# Side-chain changes in a minibinder against a cyanobacterial S23 ribosomal protein

The site on this S23 ribosomal protein from Cyanophyceae poses a mixed chemical problem. Its helices present nonpolar side chains among arginines and glutamates, so a binder must cover greasy surface without leaving buried charges unpaired. All structures here are computed, and every effect on binding is a prediction, not a measurement.

Target sequence: MSQFLTRKQRYIIDQLPIRLGGIAANLARVNSFGKNPKNSKLVASLLRESAWFIEWSAPDTSLEFALELVEIQRQIVRWLADWSRIWNDELEREIVLAKSQNWSESLLIRSGLLEP

Starting binder, 93 residues: SKKKELKKLYYILDERVDDFRDELIRMIEEGGDPGELQKEYHELLVLLFLLILLLEEMEKEEDEDEDDDEGEDEEEIAEKIKKAKEKFKKKKQ

Predicted starting complex, target first:
Amino acid sequence: MSQFLTRKQRYIIDQLPIRLGGIAANLARVNSFGKNPKNSKLVASLLRESAWFIEWSAPDTSLEFALELVEIQRQIVRWLADWSRIWNDELEREIVLAKSQNWSESLLIRSGLLEP
Amino acid sequence: SKKKELKKLYYILDERVDDFRDELIRMIEEGGDPGELQKEYHELLVLLFLLILLLEEMEKEEDEDEDDDEGEDEEEIAEKIKKAKEKFKKKKQ
Repeated sequence: MSQFLTRKQRYIIDQLPIRLGGIAANLARVNSFGKNPKNSKLVASLLRESAWFIEWSAPDTSLEFALELVEIQRQIVRWLADWSRIWNDELEREIVLAKSQNWSESLLIRSGLLEP
Repeated sequence: SKKKELKKLYYILDERVDDFRDELIRMIEEGGDPGELQKEYHELLVLLFLLILLLEEMEKEEDEDEDDDEGEDEEEIAEKIKKAKEKFKKKKQ
């Protein structure tokens, strides 16, 4: 049944904390898979999906949190705009991985999924 | 070319983002109502994202003929870009 839903429709079925966890999971995968230089296409895809998830979640968050989310989205878009150069520059690639991991950890905390 | 022109538009709008962000922060610090400016800021960021998606789709068409699962989204993205381009150009006046 749900296999015919759009990607957005499948994503927004989940409650906000789960949706934010999905963003965090993708950004952690950027760090994990990005350690292998052959994964350029996969990493770009994870970043792109993260930008879509932010777009679909930010309206349901507070003003302050939405501003943080869209700043993450902006940085992702800037990376994708120059992806070949960034991915092929070891220093730039390491920055992508480190920032993505930091965002993942921050989002997981802010999502409330870790609250007892 | 269209691709070159769209890249120029992306960079012009990307520079504009900093102006919107600075104004939004200033308004919040001064206790103003950021609502409309925040909406415009988010719309600009979405436009940048859509531009990059469109440019990526155009690169697929140049390299090969495979037009995958995003074929119908390209026209919708282009229309949104066209409307936003007009909106933000007028706002500069």

The binder meets the site with its first two helices. Each variant is made from the best design so far and compared with it.

Variant 1. Changing phenylalanine 49 to glutamine and leucine 53 to phenylalanine probably leaves the binder holding the target less tightly. On helix 2, Phe49 lies against the target's Arg48, Ala51, Trp52 and Val77, and Leu53 against Arg48 and Trp52. The variant has no reliable placement. Lost nonpolar contact or crowding could be responsible, and both changes are dropped.

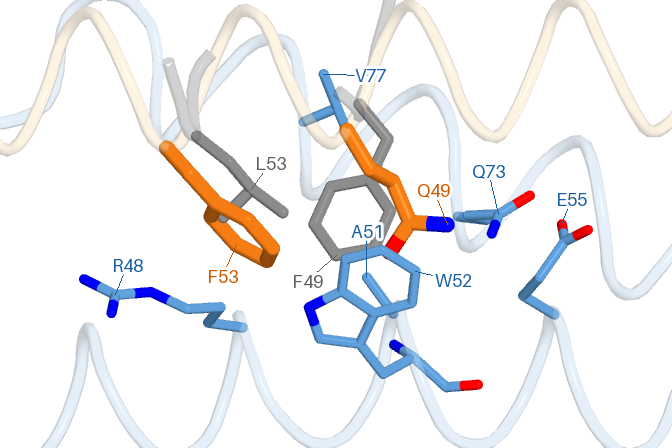
Phenylalanine 49 to glutamine and leucine 53 to phenylalanine near target Arg48, Trp52 and Val77, with old side chains gray, new ones orange and target residues blue. Each close-up shows one of several predicted models, with close polar atoms joined by dashes; some don't hold up in repeat predictions, and the text doesn't count them.

Variant 2. Changing glutamate 56 to methionine is expected to weaken binding. Glu56, on helix 2, forms a salt bridge with the target's Arg48, which neutral methionine cannot replace. The modelled complex becomes uncertain, suggesting that the charge pair helps position the binder. Glutamate stays.

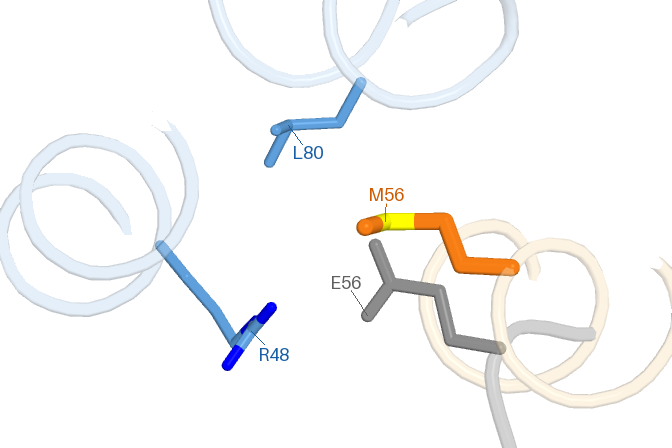
Glutamate 56 to methionine, with target Arg48 and Leu80.

Variant 3. Changing tyrosine 11 to glutamate and aspartate 14 to glutamate lowers predicted affinity. On helix 1, Tyr11 only grazes the target's Ala81, whereas Asp14 pairs with Arg74 and Arg78 and makes a backbone hydrogen bond with Arg74. No dependable pose emerges. Glutamate keeps the charge at 14 but may reach too far, although the change at 11 could also contribute. Neither is kept.

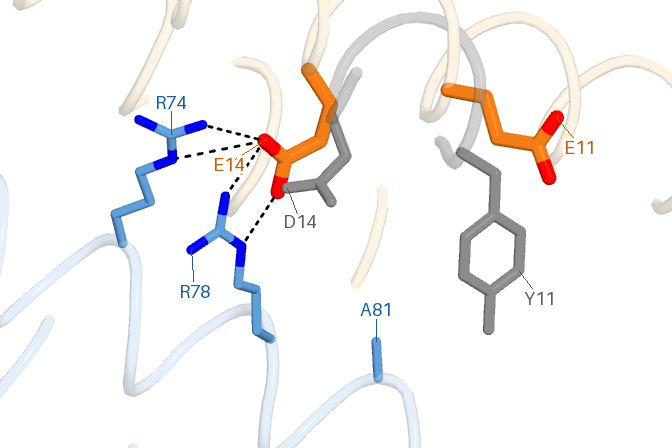
Tyrosine 11 to glutamate and aspartate 14 to glutamate, with target Arg74, Arg78 and Ala81.

Variant 4. Changing aspartate 14 to alanine and phenylalanine 49 to arginine gives a predicted loss of affinity. The first removes the acid facing the target's Arg74 and Arg78; the second puts a positive charge in a largely nonpolar patch beside its Arg48. Either could explain why the binder's position becomes unclear, and both are discarded.

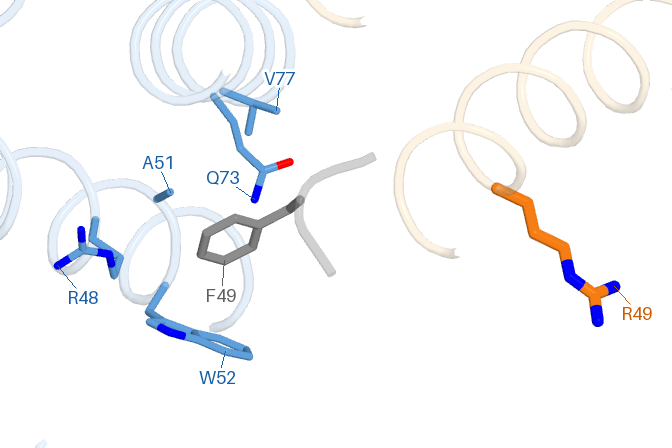
Phenylalanine 49 to arginine, laid onto the earlier design's pose, with target Arg48, Ala51, Trp52 and Val77.

Variant 5. After changing leucine 51 to methionine, predicted affinity is improved. Neither side chain makes a lasting contact with the target from this helix 2 position, so the contacts do not explain the gain. Met51 is carried forward.

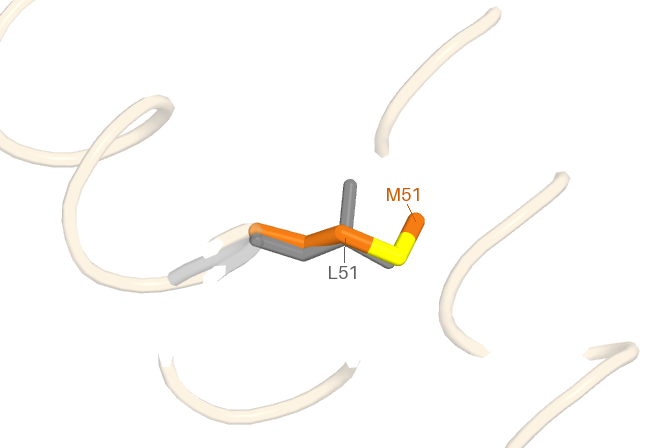
Leucine 51 to methionine, with no target residue near enough to draw.

Variant 6. Changing isoleucine 52 to methionine and glutamate 56 to lysine probably leaves binding much weaker. The binder's Ile52 rests on the target's Val77, Leu80 and Ala81, and the variant cannot be placed with confidence. Lysine sets a like charge where Glu56 paired with target Arg48, a plausible cause given variant 2, though the methionine's share is unknown. Both changes are dropped.

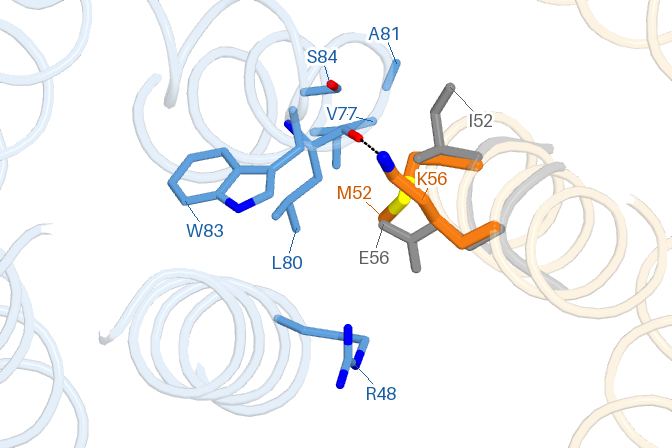
Isoleucine 52 to methionine and glutamate 56 to lysine, with target Arg48, Val77, Leu80 and Ala81.

Variant 7. Changing lysine 7 to glutamate and leucine 53 to phenylalanine is expected to weaken binding greatly. Lys7, on helix 1, only brushes the target's Ala81, while Leu53 contacts Arg48 and Trp52. The pose is again unresolved. Phe53 also appears in variant 1, hinting that a ring fits poorly here, but it is never tested alone. Neither change is retained.

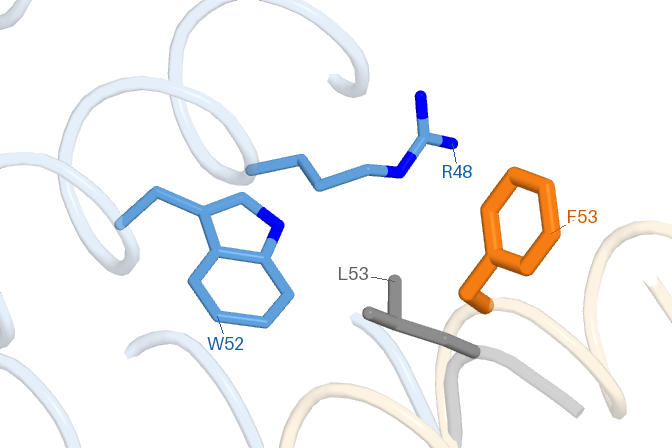
Leucine 53 to phenylalanine, with target Arg48 and Trp52.

Variant 8. Changing leucine 24 to phenylalanine and isoleucine 52 to phenylalanine sharply lowers computed affinity. Leu24, on helix 1, has slight contact with the target's Leu67, and Ile52 sits against Val77, Leu80 and Ala81. No clear binding arrangement remains. Both replacements are nonpolar, so size or shape is the likelier difficulty, and both are set aside.

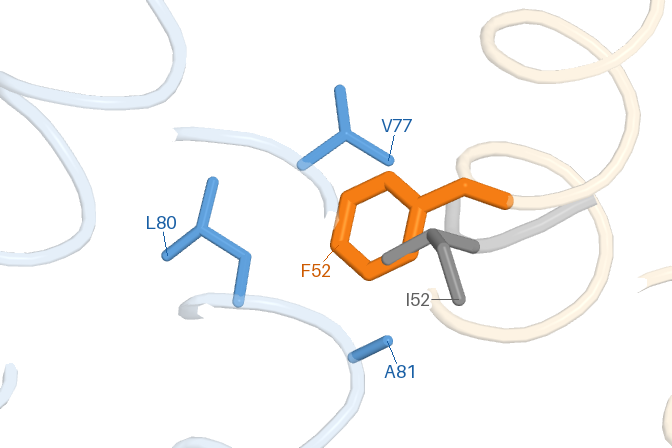
Isoleucine 52 to phenylalanine, with target Val77, Leu80 and Ala81.

Variant 9. Changing tyrosine 10 to isoleucine and valine 17 to glutamate gives a large predicted loss. On helix 1, Tyr10 covers the target's Val77 and Ala81, and Val17 leans on Arg74. Glutamate might seem a natural partner for arginine, but the variant has no trustworthy pose. Losing the ring or the valine's nonpolar contact may be the cause, so both original residues stay.

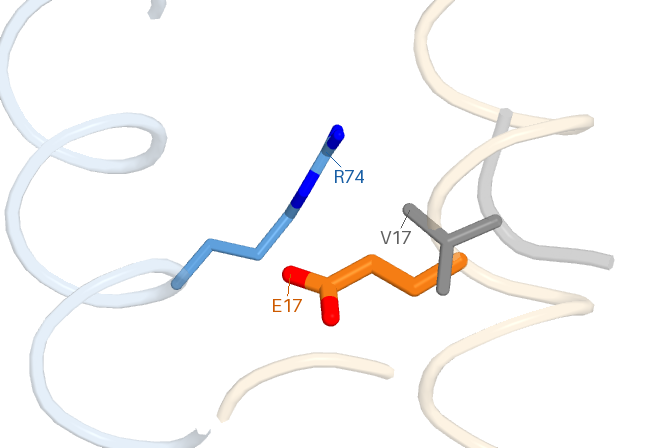
Valine 17 to glutamate, with target Arg74.

Variant 10. After changing valine 46 to glycine, computed affinity is higher. Val46, on helix 2, presses against the target's Glu55, whereas glycine only skims Glu55 and Gln73. Removing a nonpolar branch beside a charged group may relieve an awkward fit, despite glycine's usual cost to helix stability. Gly46 is carried forward.

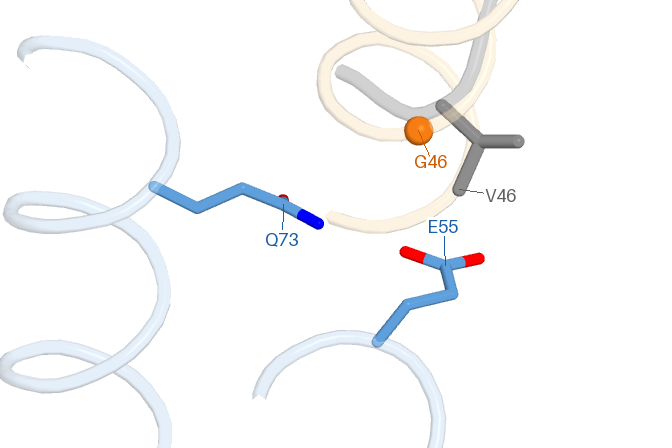
Valine 46 to glycine, with target Glu55 and Gln73.

Variant 11. Changing leucine 37 to glutamine and glutamate 59 to serine probably leaves the binder far less tightly bound. Neither helix 2 position holds a persistent target contact before or after, yet the binder's His42 loses its contact with target Val70. The effect appears indirect, and the contacts say little about its size. Both changes are dropped.

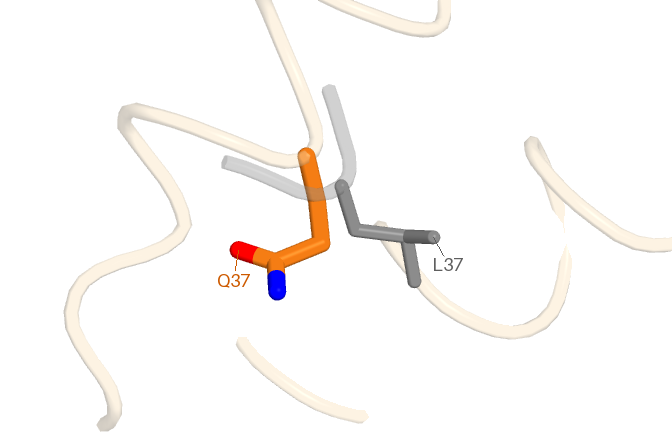
Leucine 37 to glutamine, with no target residue within drawing range.

Variant 12. Changing tyrosine 10 to phenylalanine and arginine 21 to lysine is expected to weaken binding substantially. Phe10 still covers the target's Val77 and Ala81. On helix 1, Lys21 keeps the salt bridge to target Glu71 and avoids Arg21's closeness to the like-charged Arg74. These contacts do not account for the loss, and the pair is not kept.

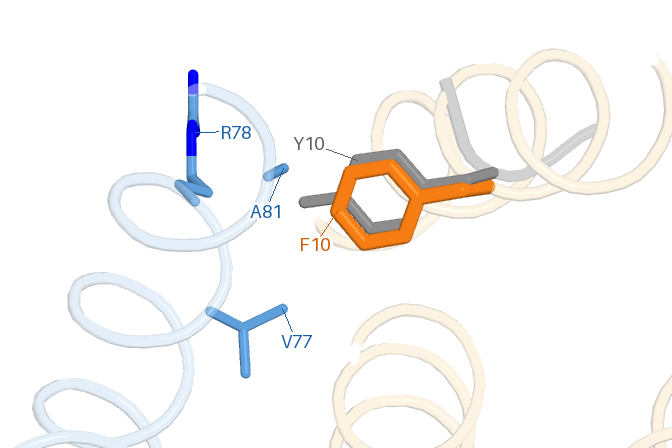
Tyrosine 10 to phenylalanine, with target Val77, Arg78 and Ala81.

Variant 13. Changing arginine 21 to lysine and leucine 24 to threonine raises predicted affinity. Lys21 pairs with the target's Glu71, remains near Arg74 and now contacts Leu67, which Thr24 meets more fully than Leu24 did. The pose shifts: the binder's Tyr10, Val17 and Phe20 gain contacts with target Arg78, Val70 and Leu63, respectively. Meanwhile, binder Gln38 leaves Leu63, and Tyr41 loses Leu67 and its hydrogen bond to Glu71.

The smaller side chains may let helix 1 settle closer, and both are carried forward. Because Lys21 is tolerated here, the missing Tyr10 hydroxyl becomes a suspect in variant 12, though this is unproven.

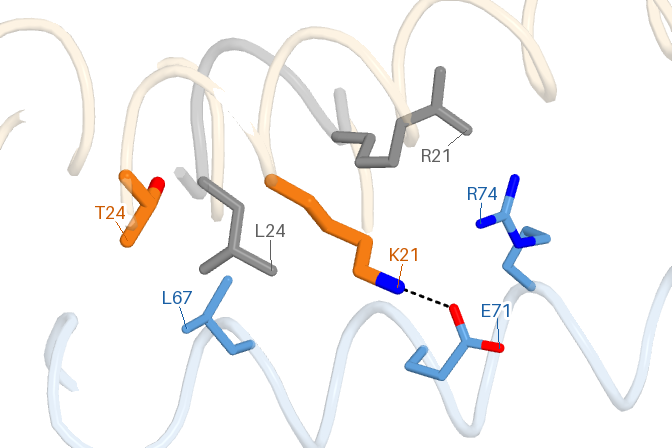
Arginine 21 to lysine and leucine 24 to threonine, with target Leu67, Glu71 and Arg74 and the old binder laid onto the new pose.

Variant 14. Changing tyrosine 41 to phenylalanine and leucine 48 to phenylalanine gives a predicted gain. On helix 2, Tyr41 hydrogen-bonds to the target's Thr61 and contacts Ser62, Leu63, Ala66 and Val70; Phe41 instead occupies a nonpolar patch of Ala58, Pro59, Leu63 and Ala66. The binder's Phe48 keeps the leucine's contacts with Gln73, Arg74 and Val77 and adds Val70.

Elsewhere, binder Leu6 reaches target Ala81, and Tyr10 and Leu13 reach Arg74. The Asp14 salt bridge to Arg78 is lost, as are contacts from Val17 to Val70 and Phe20 to Ala66. Better nonpolar coverage plausibly outweighs these losses, though neither ring can be credited alone. Both are carried forward.

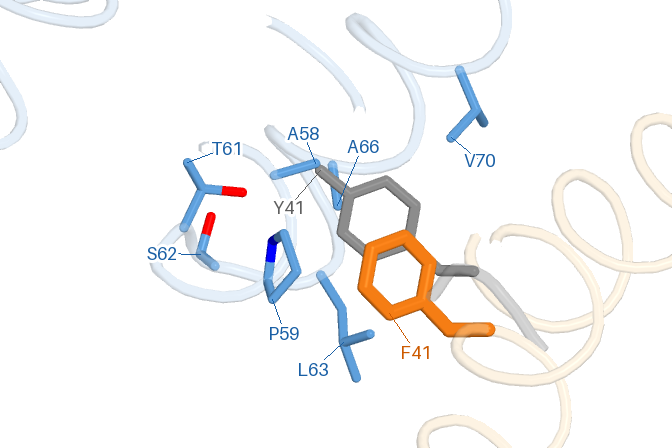
Tyrosine 41 to phenylalanine, with target Ala58, Pro59, Thr61, Leu63 and Ala66.

Variant 15. After changing glutamine 38 to asparagine, predicted affinity is essentially unchanged. Gln38, on helix 2, again lies against the target's Leu63 in the best design so far, and the shorter amide only just reaches it. That contact seems to matter little, and glutamine stays.

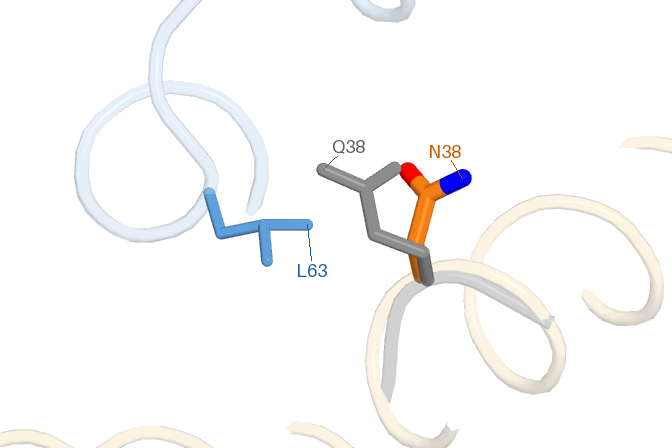
Glutamine 38 to asparagine, with target Leu63.

Variant 16. Changing valine 17 to alanine probably leaves binding much weaker. Alanine still contacts the target's Arg74, but the binder's Leu13, Leu6 and Ile28 lose Arg74, Ala81 and Glu64, respectively. Binder Lys21 comes near the like-charged Arg74, and Phe41 gains target Leu69 and Val70. Valine's nonpolar bulk may seat the whole of helix 1, which also fits variant 9. Val17 stays.

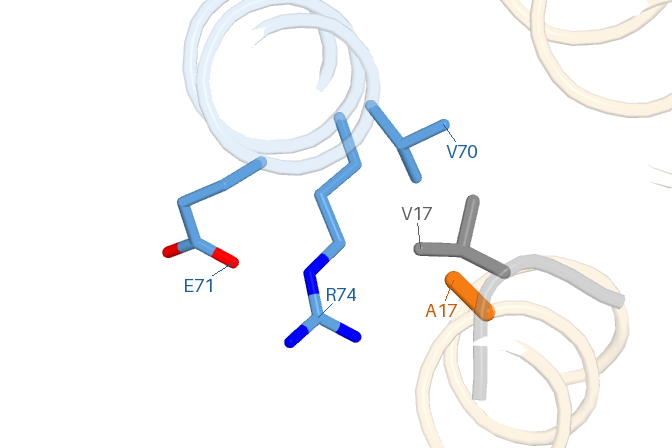
Valine 17 to alanine, with target Val70, Glu71 and Arg74.

Variant 17. Changing leucine 45 to arginine is expected to leave binding about as it is. Leu45, on helix 2, contacts the target's Glu55 and Pro59; arginine keeps Pro59 and hydrogen-bonds to the Glu55 backbone. Binder Val17 regains target Val70, while Phe41 loses Leu63 and Phe49 loses Phe4. The trades appear to cancel, and leucine stays.

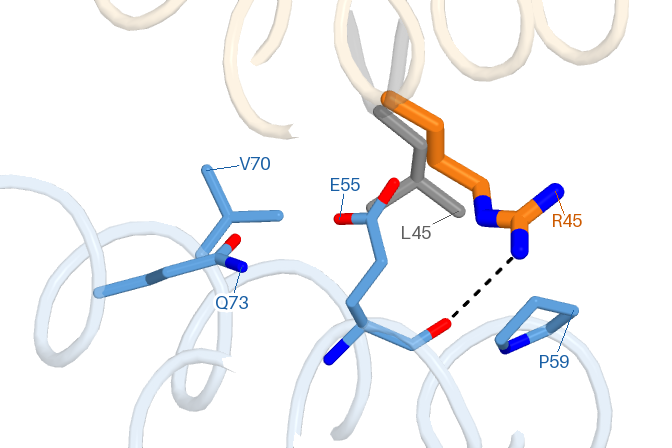
Leucine 45 to arginine, with target Glu55 and Pro59.

The best design overall is variant 14, which carries Lys21, Thr24, Phe41, Gly46, Phe48 and Met51. It is predicted to bind far better than the starting design, with a confidently modelled interface.

Final sequence: SKKKELKKLYYILDERVDDFKDETIRMIEEGGDPGELQKEFHELLGLFFLMILLLEEMEKEEDEDEDDDEGEDEEEIAEKIKKAKEKFKKKKQ

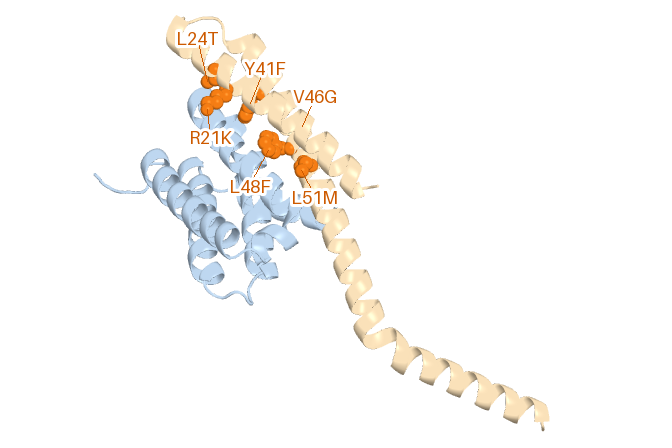
The final complex, with the target pale blue, the binder pale orange and side chains that differ from the start as orange spheres.

The predictions favor a nonpolar core with well-placed charges around it. Binder Phe41 and Phe48 cover the target's surface from Ala58 to Val77, with Phe20 alongside on Leu63, Leu67 and Val70. Phe49, Ile52 and Leu53 gather around target Trp52, while Met51 and Leu55 meet Val77. Target Arg74 appears to need both nonpolar support, from Tyr10, Leu13 and especially Val17, and acidic partners, Asp14 and Asp18. Binder Glu56 and Glu59 pair with target Arg48, Asp63 with Lys41, and Lys21 with Glu71. Small residues suit binder positions 24 and 46, while 38 and 45 tolerate the polar replacements tried.

The clearest changes to avoid are shrinking Val17 and removing the negative charge at 56. Evidence from paired changes also cautions against polar residues at 49, rings at 52 or 53, and replacing Tyr10 or Asp14.